The target is a DUF4259 domain-containing protein from Gammaproteobacteria.

Target sequence: MGAWGIKTFENDDASDWVCELEDASGTSVIENAFEFEDDYIESPEGSEALAAAEVLLALKGKARDNLPEEVTNWVKSNKELDVTKLIPKAIDSVKKILSEDSELNELWEESDDFDSWFKDVAELVMALENS

Starting nanobody, numbered sequentially along the chain: EVQLVESGGGLVQAGGSLRLSCAASGFEIVSSLGTWYRQAPGKEREWVAAIVLFDLTGYADSVKGRFTISRDNSKNTVYLQMNSLKPEDTAVYYCNVLRVGPYGGTYDYWGQGTQVTVSS

All structures and binding effects described here are predicted by computation; none has been measured.

The first mutant carries G58A, in CDR2, and the modelled interface improves greatly. Glycine only grazes target F118, whereas alanine packs against both F114 and F118. The added methyl group probably fills a small gap beside these aromatic rings, burying nonpolar surface without crowding them. This mutant becomes the incumbent, the best design so far and the basis for further substitutions.

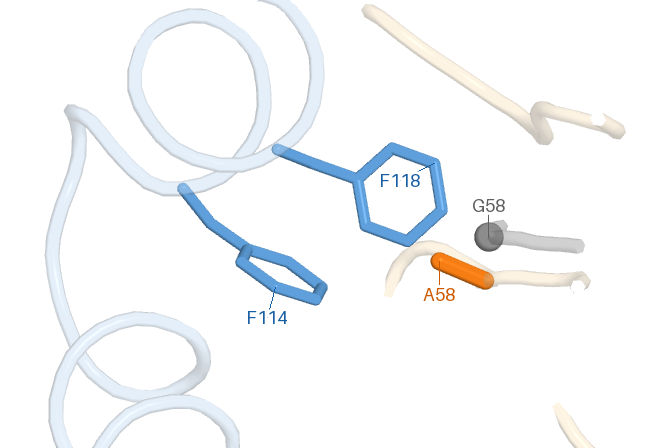
G58A beside target F114 and F118, with the old side chain in gray, the new one in orange and target residues in blue. Here and below, any dashes link polar atoms that lie close in one sampled model; only those that persist from model to model count as bonds in the text.

L53K, also in CDR2, is strongly disfavored by the calculation. Leucine lies against target K95, V125 and E129, while the lysine mutant cannot be placed reliably on the target. Although lysine might pair with E129, the likely costs are the loss of a branched hydrophobic group at V125 and a positive charge near K95. L53 stays.

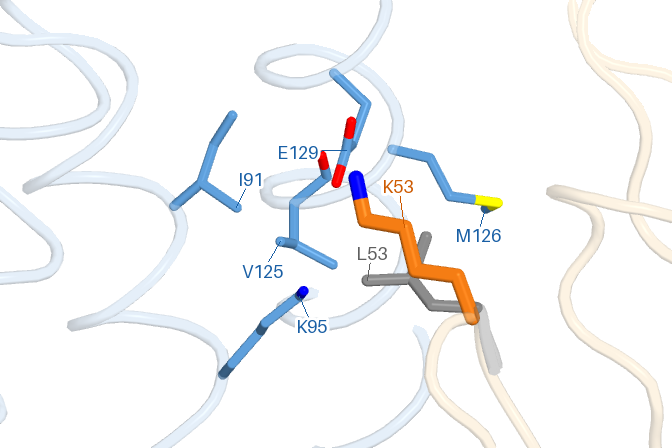
L53K laid onto the earlier design's pose, with target I91, K95, V125, M126 and E129.

With L33S+V52I+L53Q, the modelled interface deteriorates sharply, and no dependable pose emerges. In the incumbent, L33 of CDR1 covers target K119, A122 and M126, V52 meets F118, A122 and M126, and L53 reaches V125. Making both leucines polar plausibly dismantles this hydrophobic patch, though the individual effects cannot be separated. None of the substitutions is kept.

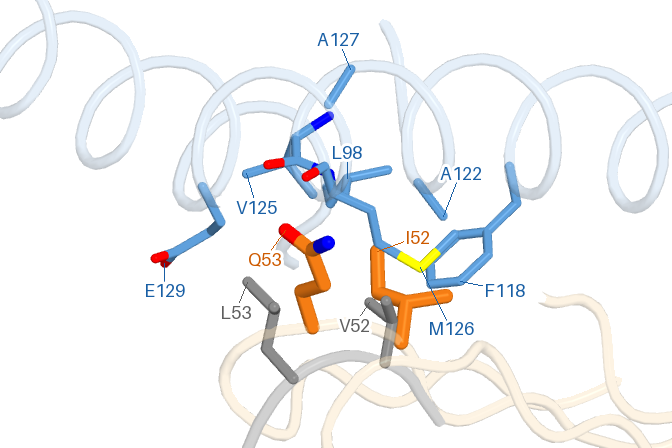
V52I and L53Q laid onto the earlier design's pose, with target residues including F118, A122, V125, M126 and E129.

P102D, in CDR3, makes the nanobody more likely to bind, by the model. Proline has no consistent contact with the target, and aspartate only brushes target K62. A weak electrostatic attraction or a more flexible loop could contribute, but so marginal a contact does not establish the cause. D102 joins the incumbent.

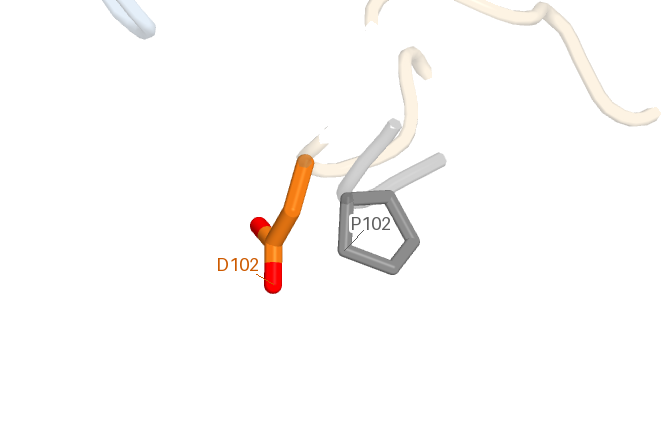
P102D, with no target residue near enough to be drawn.

The calculation favors L56I+V100I. In CDR2, isoleucine 56 preserves leucine's packing on target K95 and L98 and also reaches F118. In CDR3, isoleucine 100 stays on target M126 but gives up valine's contact with A127 and its backbone hydrogen bond to N130. Better nonpolar packing at position 56 is a reasonable explanation, but neither substitution is tested alone. Both are carried forward.

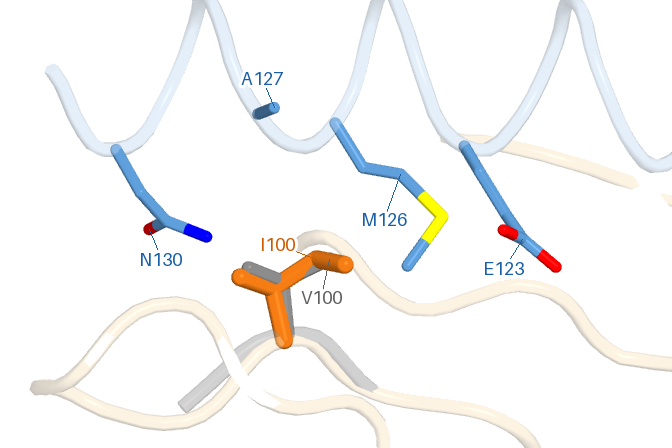
V100I with target E123, M126, A127 and N130.

T106P+D108E, both in CDR3, leaves the nanobody much less likely to bind, by the model. Position 106 loses its light touch on target E123. Position 108, formerly just within reach of target K119, now packs against K95 and forms a salt bridge with it. That bridge belongs to a different pose, however, so it cannot be read as an addition to the existing interface. The incumbent is unchanged.

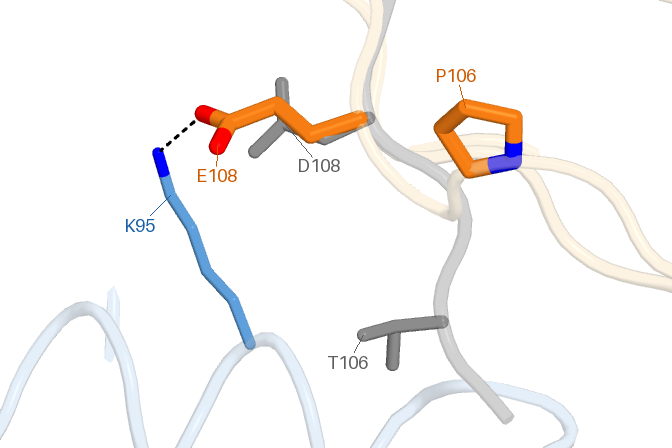
D108E and T106P, with the old binder laid onto the new pose and target K95 drawn.

The modelled interface deteriorates severely with S32G+L98F+I100R, for which the pose is uncertain. In the incumbent, S32 skims target M126, binder L98 rests on E123, and I100 packs on M126. A bulky ring at 98, a long charged side chain facing methionine, or a looser CDR1 backbone could each be responsible. All are discarded.

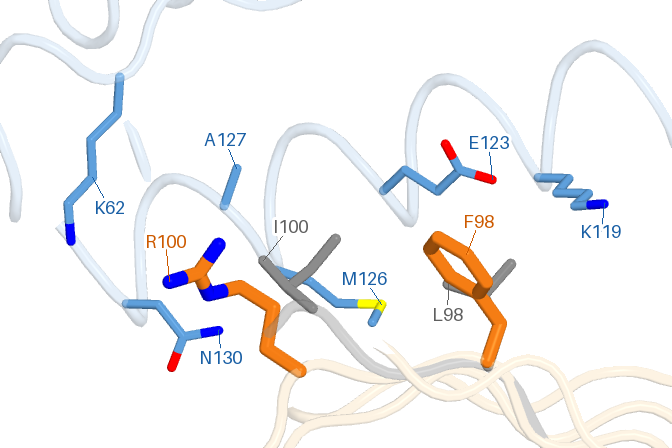
I100R and L98F laid onto the earlier design's pose, with target residues including K119, E123, M126, A127 and N130.

S31Y+G101N leaves the modelled interface about as good as before. Tyrosine in CDR1, like the serine it replaces, barely reaches target M126. Asparagine in CDR3 grazes N130, where glycine had no steady contact, and binder I100 picks up packing on E123. These changes appear too peripheral to matter, and the incumbent stands.

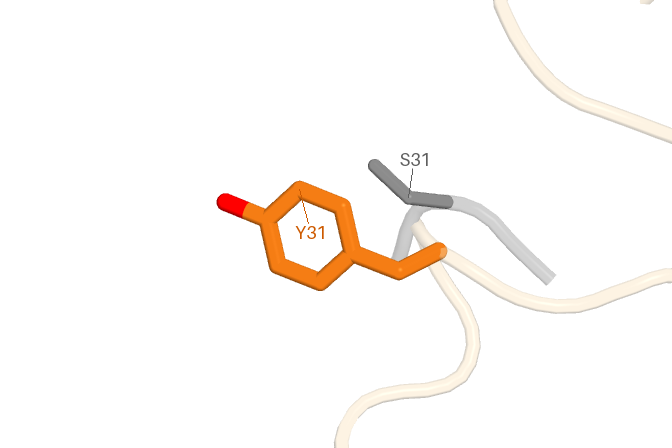
S31Y, with no target residue close enough to appear.

A50L+V52T+Y59V, all in CDR2, is heavily disfavored by the calculation and yields no trustworthy pose. In the incumbent, A50 and V52 both pack on target F118, while Y59 lightly touches F114. Leucine may be too large for the space alanine occupies, and threonine, though shaped like valine, brings a hydroxyl into a nonpolar site. Neither explanation is tested separately, and the mutant is dropped.

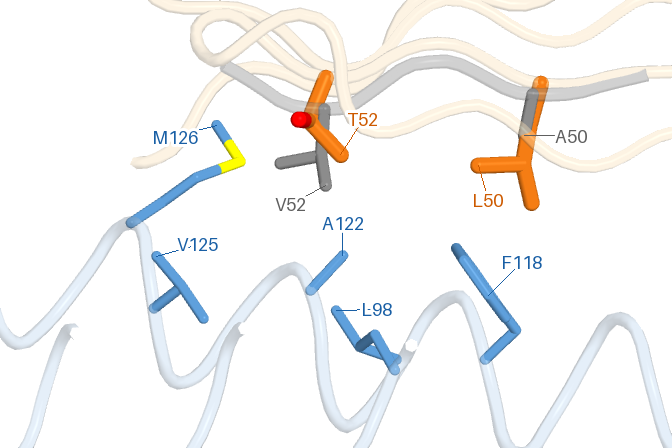
V52T and A50L with target L98, F118, A122, V125 and M126.

V52L alone makes binding far less likely, by the model. Leucine keeps target A122 and M126 but exchanges F118 for V125, and the neighboring binder residue L53 loses its own contact with V125. The longer side chain seems to disturb a closely fitted arrangement, suggesting that shape matters here as well as hydrophobicity. V52 is retained.

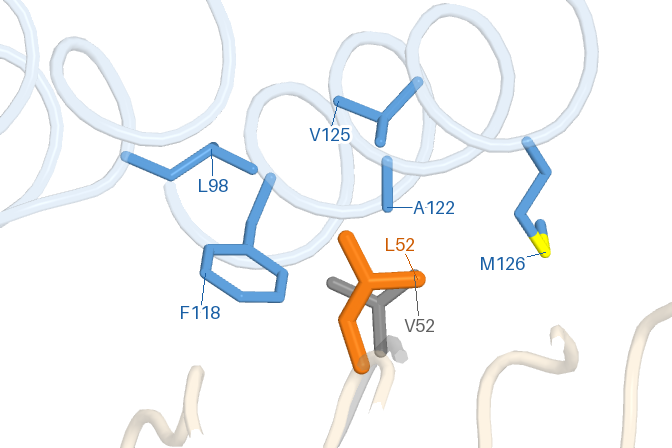
V52L with target L98, F118, A122, V125 and M126.

For A58Y+T106N, the modelled interface deteriorates markedly. The nanobody adopts another pose, in which tyrosine 58 hydrogen-bonds to target E123 and packs on E123 and M126, away from alanine's site at F114 and F118. Asparagine 106 loses threonine's slight contact with E123. A space that suits a methyl group probably cannot hold a phenol ring, although the substitution at 106 may contribute. Neither is adopted.

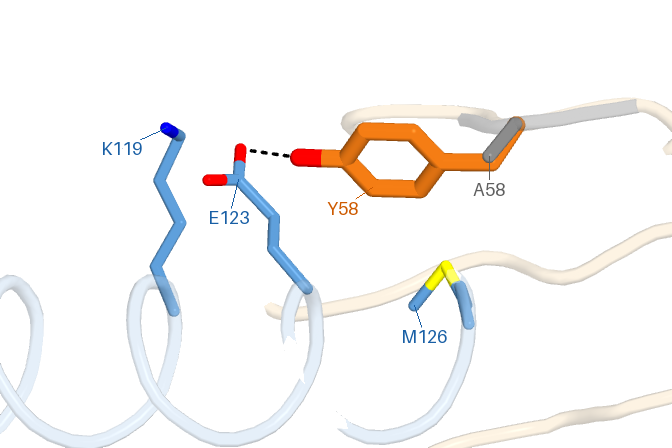
A58Y, with the old binder laid onto the new pose and target K119, E123 and M126 drawn.

V52L+L98E is neither favored nor disfavored by the calculation. Leucine 52 again trades target F118 for V125, and L53 loses both V125 and E129. Glutamate 98 keeps leucine's packing on target E123, adds M126 and forms a salt bridge with K119, despite lying near the like charge of E123. Since V52L alone fares so poorly, L98E appears to compensate, plausibly through that bridge. The pair does not displace the incumbent.

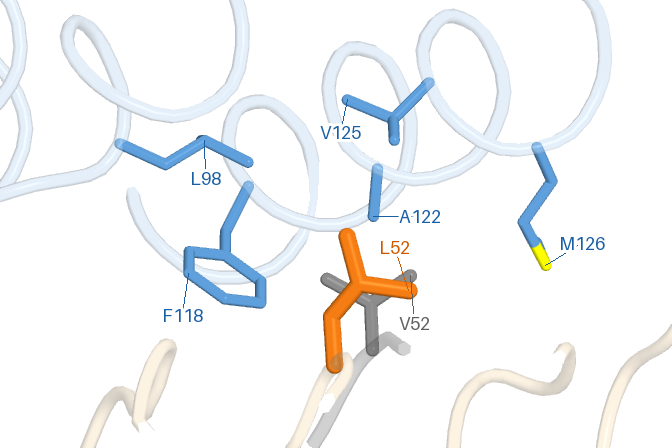
V52L in the V52L+L98E mutant, with target L98, F118, A122, V125 and M126.

By the model, S32F+V52I+Y59D is much less likely to bind. Phenylalanine 32 makes no more of target M126 than serine does, and aspartate 59 loses the faint contact with F114. Isoleucine 52 holds A122 and M126 but leaves F118, while L53 again comes away from V125 and E129. The resemblance to V52L suggests crowding at 52, without excluding the other substitutions as causes. The mutant is set aside.

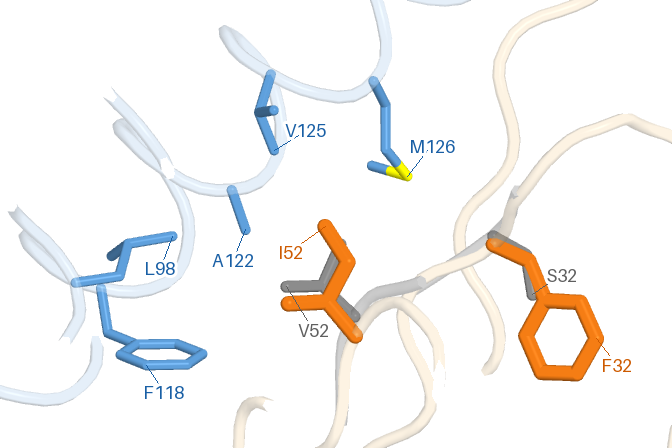
V52I and S32F with target L98, F118, A122, V125 and M126.

The modelled interface improves with S31Y+L98E+Y107V. Glutamate 98 again bridges to target K119 while packing against the like-charged E123, and binder T106 now packs on E123 too. Tyrosine 31 only skims M126 and E129, and neither residue at 107 contacts the target consistently. The earlier compensation by L98E makes the salt bridge the likeliest contributor, though this mutant does not isolate it. All three substitutions enter the incumbent.

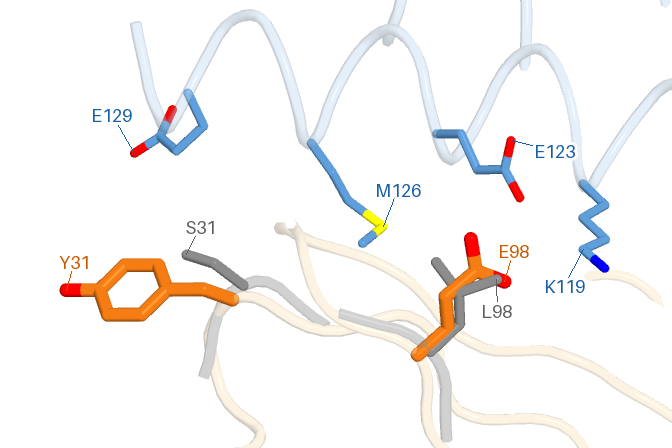
L98E and S31Y with target K119, E123, M126 and E129.

G101N alone makes no appreciable difference to the modelled interface. Asparagine again just reaches target N130, which glycine does not, while binder I100 loses the contact it has with A127 in the current incumbent. The position seems tolerant of asparagine without profiting from it, and G101 remains.

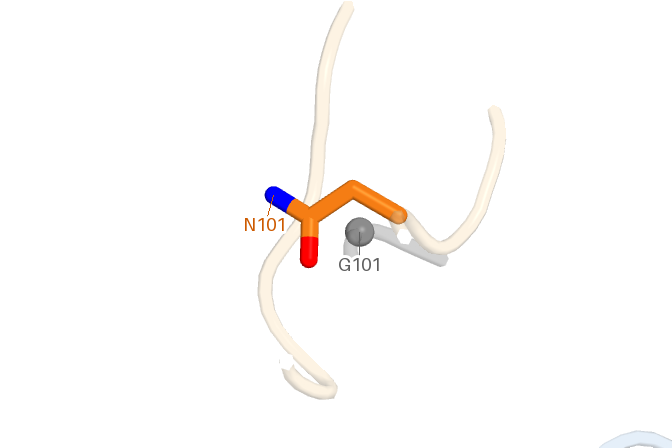
G101N, with no target residue within drawing distance.

The best design overall carries S31Y+L56I+G58A+L98E+V100I+P102D+Y107V. The calculation favors it strongly over the starting nanobody and predicts its interface with confidence.

Final sequence: EVQLVESGGGLVQAGGSLRLSCAASGFEIVYSLGTWYRQAPGKEREWVAAIVLFDITAYADSVKGRFTISRDNSKNTVYLQMNSLKPEDTAVYYCNVERIGDYGGTVDYWGQGTQVTVSS

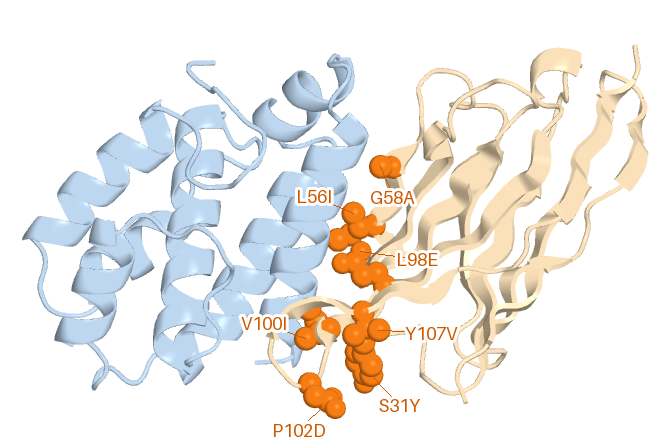
The whole final complex, with the target in pale blue, the binder in pale orange and side chains that differ from the start as orange spheres.

Against this helical target surface, the predictions favor closely fitted nonpolar side chains. Target F114 and F118 are covered by binder W47, A50, I56 and A58, with alanine preferred to glycine at 58. Target A122, V125 and M126 are met by L33, V52, L53 and I100, and valine appears the best fit among the residues tried at 52. Binder F54 and I56 extend the packing over target I91, K95 and L98. Charge is favored where it has a partner, as with binder K64 at target E109 and binder E98 at target K119, while the outlying positions 31 and 101 seem tolerant.

The predictions disfavor lysine at 53 and, on the evidence of combined substitutions, polar residues at 33, 52 and 53, arginine at 100, and bulky residues at 50 and 58. Enlarging V52 tends to cost contact with target F118 and to unsettle L53. New salt bridges or hydrogen bonds that accompany a change of pose do not make up for the original fit in any mutant tried.